A phenylalanine flanked by tyrosines and lysines stood out on the loops of the target, the Lcl C-terminal domain-containing protein from Polaribacter filamentus. Against this patch lay two helices of a 92-residue minibinder.

Target sequence: MKQLLLIPMLFFCYLGMGQSSIIGTPITIGNLLVAQKDFPTTLTWYKATDACTALGDGWRLPTAEELNTIYKNQTIIGGFNYPGSGSYWSSTVGKKDSPWQQNFENGVQTTNYYKFYAFFVRAVRDKD

Starting binder: SEEELAAEVEEKYEELKRLFDERVNLKNQIAALGVDADEDPEIQALLDLIFEYARKEHKSKDNEEKIEYYDIMISAVEEAIELTKELLAALQ

Here is the predicted structure of the unmutated complex.
Amino acid sequence: MKQLLLIPMLFFCYLGMGQSSIIGTPITIGNLLVAQKDFPTTLTWYKATDACTALGDGWRLPTAEELNTIYKNQTIIGGFNYPGSGSYWSSTVGKKDSPWQQNFENGVQTTNYYKFYAFFVRAVRDKD
Amino acid sequence: SEEELAAEVEEKYEELKRLFDERVNLKNQIAALGVDADEDPEIQALLDLIFEYARKEHKSKDNEEKIEYYDIMISAVEEAIELTKELLAALQ
């Protein structure tokens, strides 16, 4: 058992670095702490909310305004799965219960996509 | 088989997204003409139905139920697309 666990543990270290390692050394932008990396896959809005909460310690989805701050500071923040590409979820819910997302290719924010869409997720928290 | 049902669920999800993207594109063309397509009461009713079943699908643990919910949503999106196309044609 110990020998079997050691081999999978080394393998899982390369593949399973996602959750705790995505926080890493957070990047400070004003009063915001930004997780060092994106979550490893796209997530529906439902799963994105839960995944951020599961990190604990006040980690959450960014508001639409905070997400725009992340977008504008991409080069300082780093850790993107696909830099300058893809859409990101925010915690801000607009009309018709549709959350705001931001397209990181062009910076445009819309509520055109309902919660079943899977987009990228970057967790944030208040600096305290 | 359960594997075949899960594959069908994924296929239905991808079709729903494709259809919803098509309607978003039409909605954006109408928005460029100064009109919000989603203010139309028949379109609002179809969107409400789609979102109701999206919530039911998310909570379901049964792939046969999920397929049924996707079929309802897909049919509703197809109808919403038709109404959105009619609106766009009327504005041009």

That phenylalanine, target F116, sat among binder Y13, L16, F20 and A54. Helix 1 also reached target N112 and Y117, while helix 2 met target Y46 and Y114. All structures and binding effects here were computed, and only experiments could confirm them.

## Design 1: V24W

With V24W in helix 1, the modelled interface deteriorated sharply. The valine had rested against target N112, whereas the tryptophan variant could not be placed reliably on the target. The indole may have been too bulky for the space.

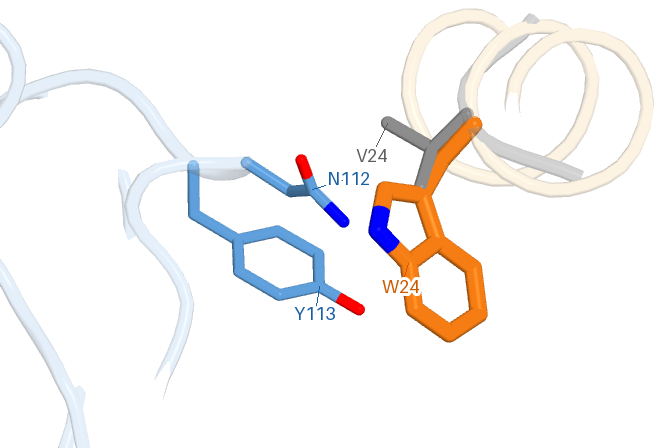
V24W overlaid on the earlier pose, with the old side chain gray, the new one orange, and target N112 and Y113 blue. Only one of the repeated predictions is pictured each time, with dashes for its possible hydrogen bonds; the text counts only contacts that most of the models share.

## Design 2: R55I

R55I, in helix 2, also made the modelled interface deteriorate badly. The arginine had hydrogen-bonded to target Y114, which an isoleucine side chain cannot do. That loss was a plausible cause, although no dependable complex emerged to show it.

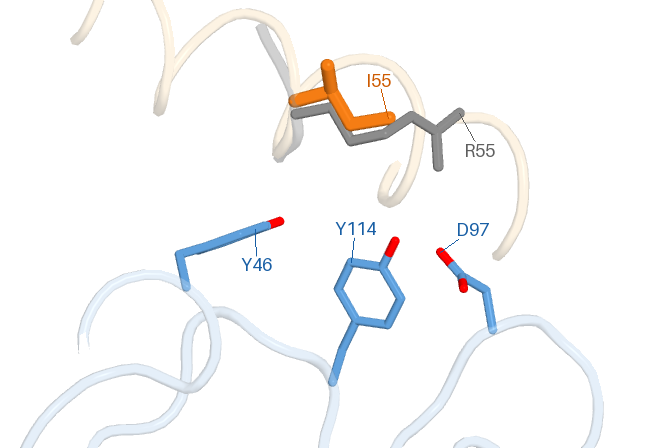
R55I superposed on the earlier pose, with target Y46, D97 and Y114.

## Design 3: K27R

The modelled interface deteriorated steeply with K27R in helix 1. The lysine had donated a hydrogen bond to target N112. Arginine kept the charge, but the binder's placement became uncertain, perhaps because the broad guanidinium group needed a different geometry.

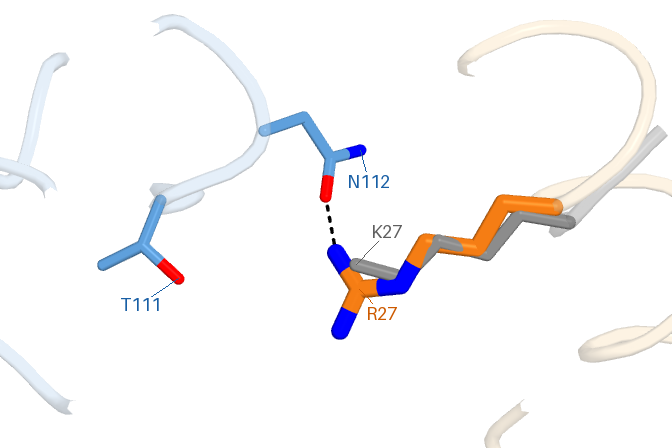
K27R beside target T111 and N112.

## Design 4: F51M

After F51M in helix 2, the modelled interface deteriorated, and the starting binder remained the current lead. The phenylalanine had lain against target Y114; with methionine, no trustworthy arrangement was predicted. A flexible thioether was probably a poor replacement for a flat ring.

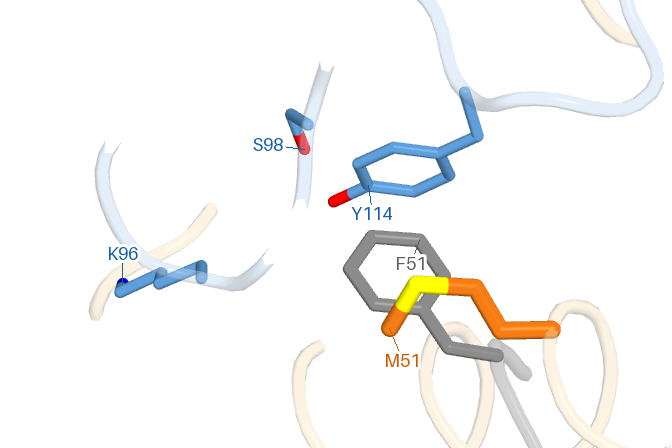
F51M with target K96, S98 and Y114.

## Design 5: Q44S

Q44S, in helix 2, improved the modelled interface greatly and was carried forward. Glutamine had only grazed target K96, but serine formed a hydrogen bond with it. A short side chain may have presented its oxygen to the lysine with little flexibility to lose.

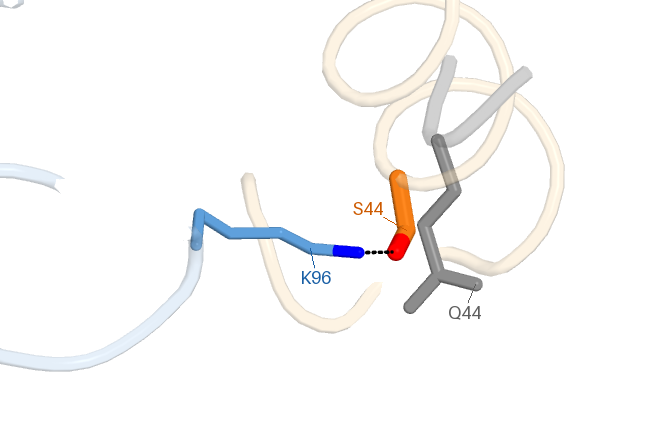
Q44S next to target K96.

## Design 6: F51M with S44

When F51M was made in the serine-bearing lead, the modelled interface deteriorated markedly. Here the phenylalanine had leaned on target K96 and Y114. Methionine kept both neighbours and also touched target D97, so the contacts alone did not explain the decline. The ring's shape and rigidity may have mattered.

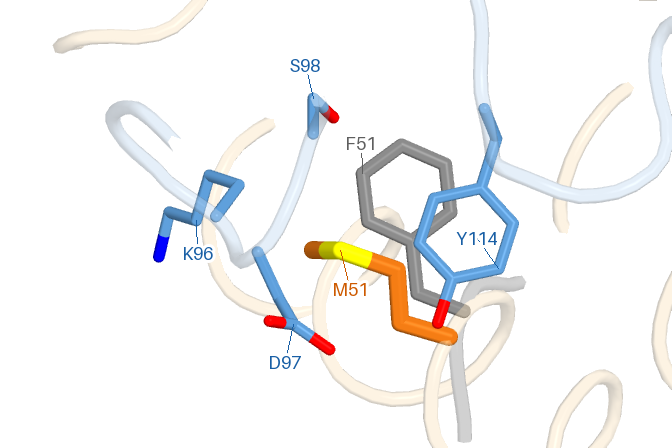
F51M among target K96, D97, S98 and Y114.

## Design 7: S44E

The modelled interface deteriorated with S44E. Serine's hydrogen bond to target K96 gave way to a salt bridge and packing against the same lysine. Complementary charge was evidently not enough, possibly because the longer glutamate cost more to immobilize and strip of water.

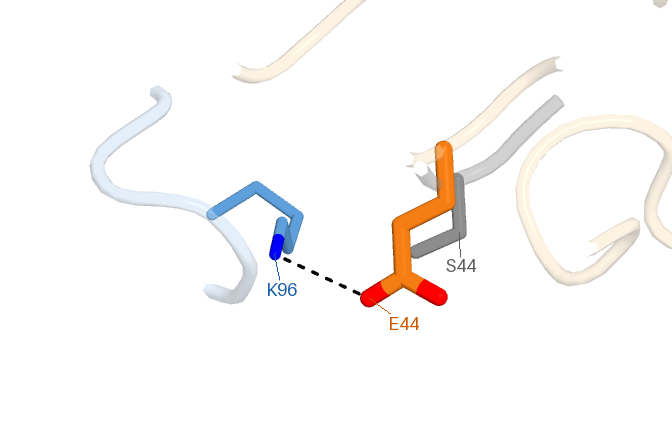
S44E facing target K96.

## Design 8: D48G

D48G, a turn further along helix 2, caused a large deterioration in the modelled interface. The aspartate had formed a salt bridge with target K96, and glycine made no lasting contact. Besides removing the charge pair, glycine may have loosened the helix.

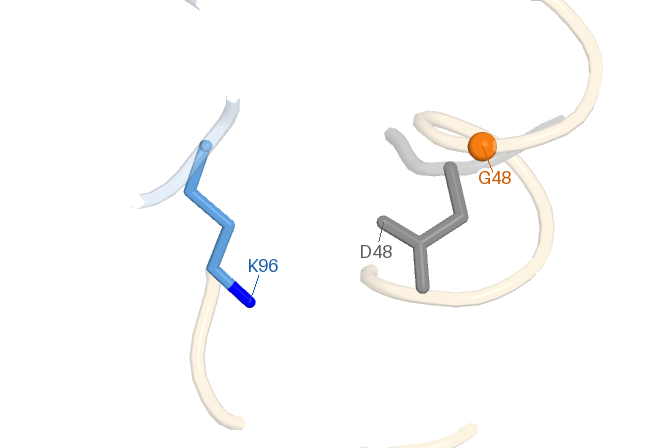
D48G near target K96.

## Design 9: K17L

With K17L in helix 1, the modelled interface improved, and the substitution joined Q44S in the current lead. By this stage the lysine only brushed target Y117, whereas leucine settled against both F116 and Y117. A medium-sized hydrocarbon side chain apparently suited those rings better than a long, charged one.

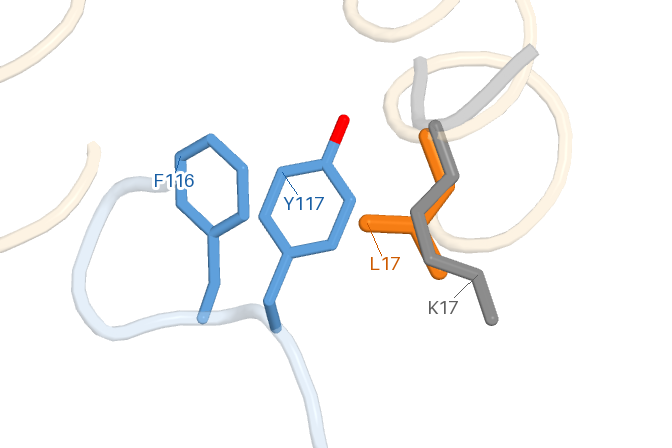
K17L alongside target F116 and Y117.

## Design 10: L17W

Enlarging the same residue with L17W made the modelled interface deteriorate severely. Leucine had fitted against target F116 and Y117, but tryptophan left the binder without a well-defined binding mode. The position seemed to reward hydrophobic character only within a size limit.

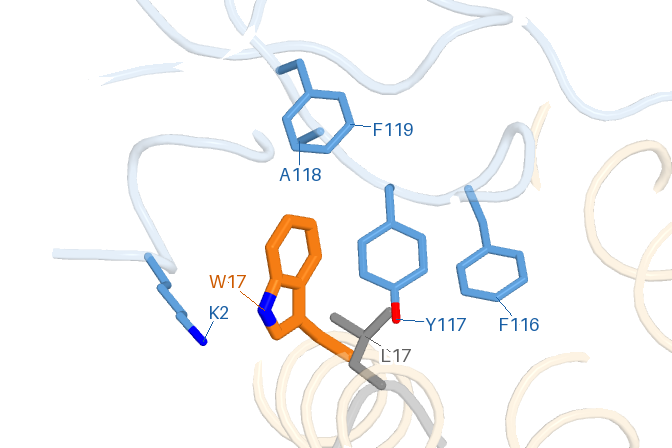
L17W with target residues including F116, Y117, A118 and F119.

## Design 11: F51D

The modelled interface deteriorated heavily with F51D. Aspartate still touched target Y114, hydrogen-bonded to it and paired with target K115, but it gave up the ring's contact with target K96 and sat near the like charge of target D97.

Elsewhere, binder A54 lost its packing against target Y114 and binder R55 its hydrogen bond to it, while binder F20 reached that tyrosine and binder H58 bonded to target D50. Repulsion and disturbed packing probably outweighed the gains.

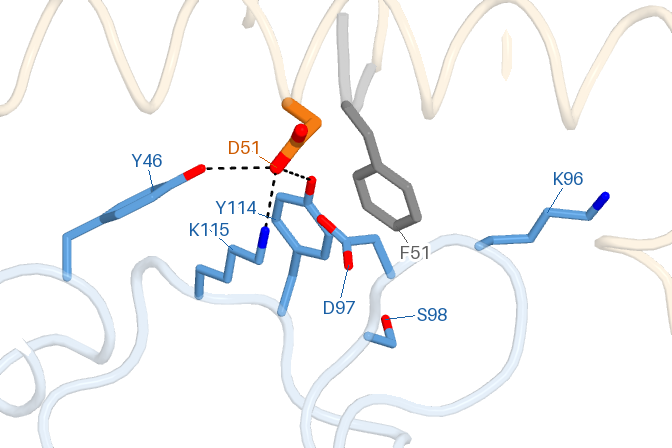
F51D amid target Y46, K96, D97, S98, Y114 and K115.

## Design 12: F51L

F51L likewise brought a pronounced deterioration of the modelled interface. Leucine stayed against target K96 but no longer met target Y114, and binder R55 lost its hydrogen bond to that tyrosine. Together with methionine and aspartate, this suggested that the position needed an aromatic ring spanning both target residues.

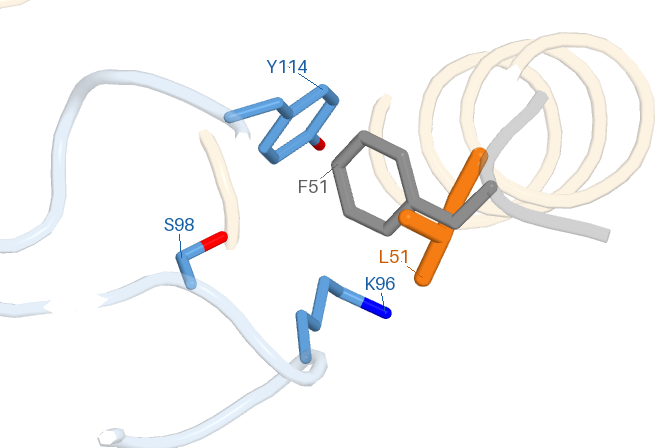
F51L beside target K96, S98 and Y114.

## Design 13: D38K

With D38K, in the binder loop between helices 1 and 2, the modelled interface deteriorated greatly. Aspartate had been only marginally in touch with target K96, and lysine found no steady partner. Binder D36 lost its salt bridge to target K95, and binder V24 and N28 lost their hold on target N112. A positive charge near the target's lysines may have shifted the binder.

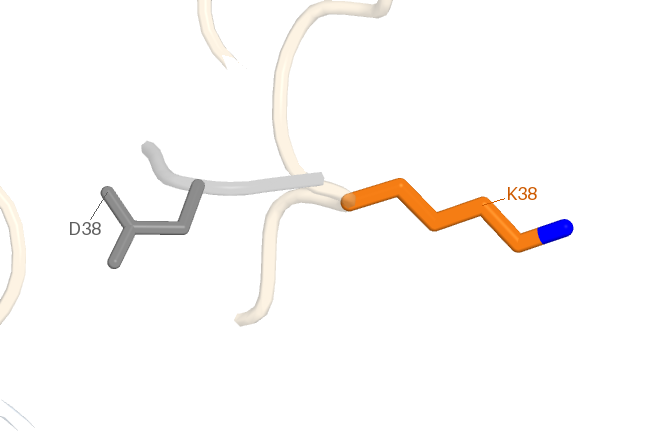
D38K with the old binder overlaid on the new pose and no target residue close enough to be drawn.

## Design 14: R55D

The charge reversal R55D improved the modelled interface and was kept in the current lead. Arginine had paired with target D97 and hydrogen-bonded to target Y114. Aspartate gave up that salt bridge, but bonded to Y114, nestled against it and added hydrogen bonding to target Y46, including through the backbone.

Binder A54 also gained a backbone hydrogen bond to target Y46 and binder K27 closed against target N112, although binder D36 lost its salt bridge to target K95. The shorter polar residue probably let helix 2 sit nearer the tyrosines.

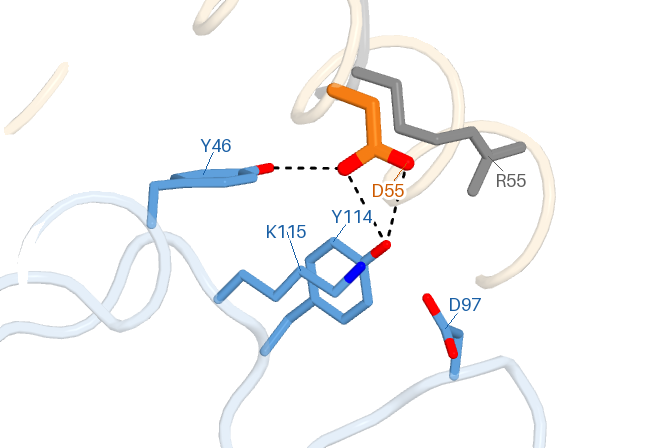
R55D with target Y46, D97, Y114 and K115.

## Design 15: S44R

S44R made the modelled interface deteriorate drastically. Serine had held target K96 through both backbone and side-chain hydrogen bonds, while the arginine variant gave no credible complex. Its length fitted the poorer showing of glutamine and glutamate here, and its charge may also have repelled the lysine.

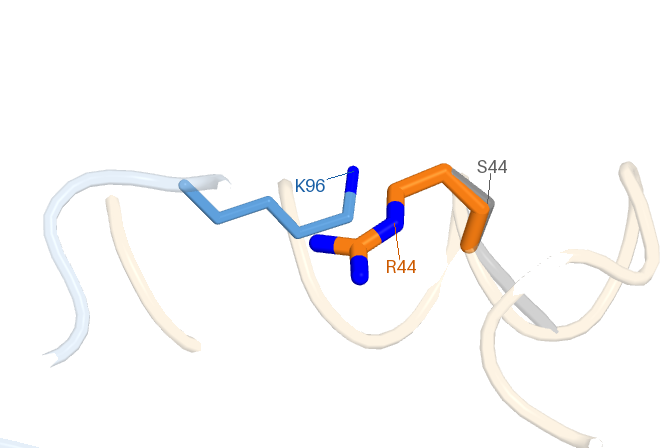
S44R laid over the earlier pose, with target K96.

## Design 16: D55L

The modelled interface deteriorated strongly with D55L. Aspartate's hydrogen bonds to target Y46 and Y114 vanished, leaving leucine in only glancing contact with Y46. Binder K27 stopped packing against target N112, and target K96 lost its contact with binder L47 and its backbone bond from binder S44. As with isoleucine, a nonpolar side chain seemed unable to satisfy the tyrosines.

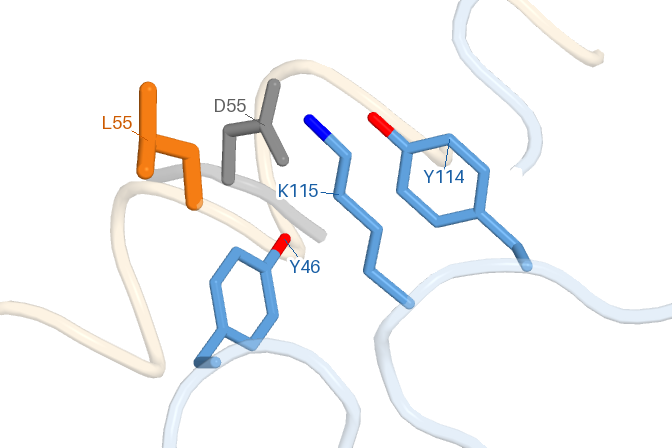
D55L near target Y46, Y114 and K115.

## What the predictions favored

The best design combined Q44S, K17L and R55D, and its modelled interface was confidently predicted and greatly improved over the start.

Final binder: SEEELAAEVEEKYEELLRLFDERVNLKNQIAALGVDADEDPEISALLDLIFEYADKEHKSKDNEEKIEYYDIMISAVEEAIELTKELLAALQ

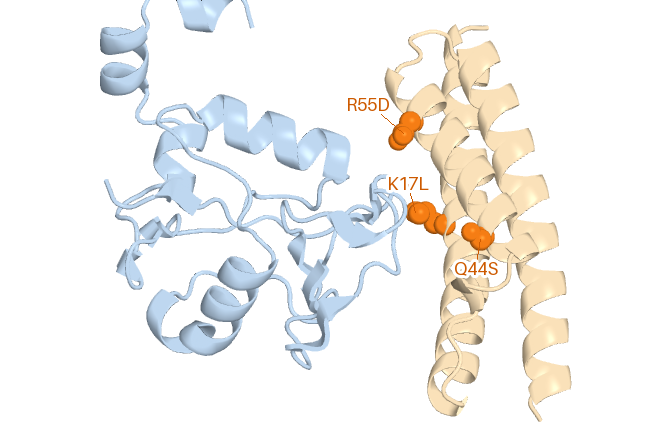
The whole final complex, with the target pale blue, the binder pale orange and side chains that differ from the start as orange spheres.

On binder helix 1, the predictions favored a hydrophobic cradle of Y13, L16, L17 and F20 for target F116 and Y117, with leucine preferred to lysine or tryptophan at 17. Binder D21 hydrogen-bonded to target Y117, while a compact V24 and polar K27 and N28 met target N112. Of these positions, only 17, 24 and 27 were varied.

On helix 2, they favored a small hydrogen-bonding serine at 44 and an acid at 48 for target K96, a phenylalanine at 51 spanning target K96 and Y114, and a short polar aspartate at 55 for target Y46 and Y114. Binder L47, A54 and H58 completed the packing, and E39 in the binder loop paired with target K95.

The predictions argued against tryptophan at binder positions 17 and 24, arginine at 27, long side chains at 44, glycine at 48, loss of the ring at 51 and aliphatic residues at 55. They also disfavored positive charge at 38 and 44, where the binder approached target K96.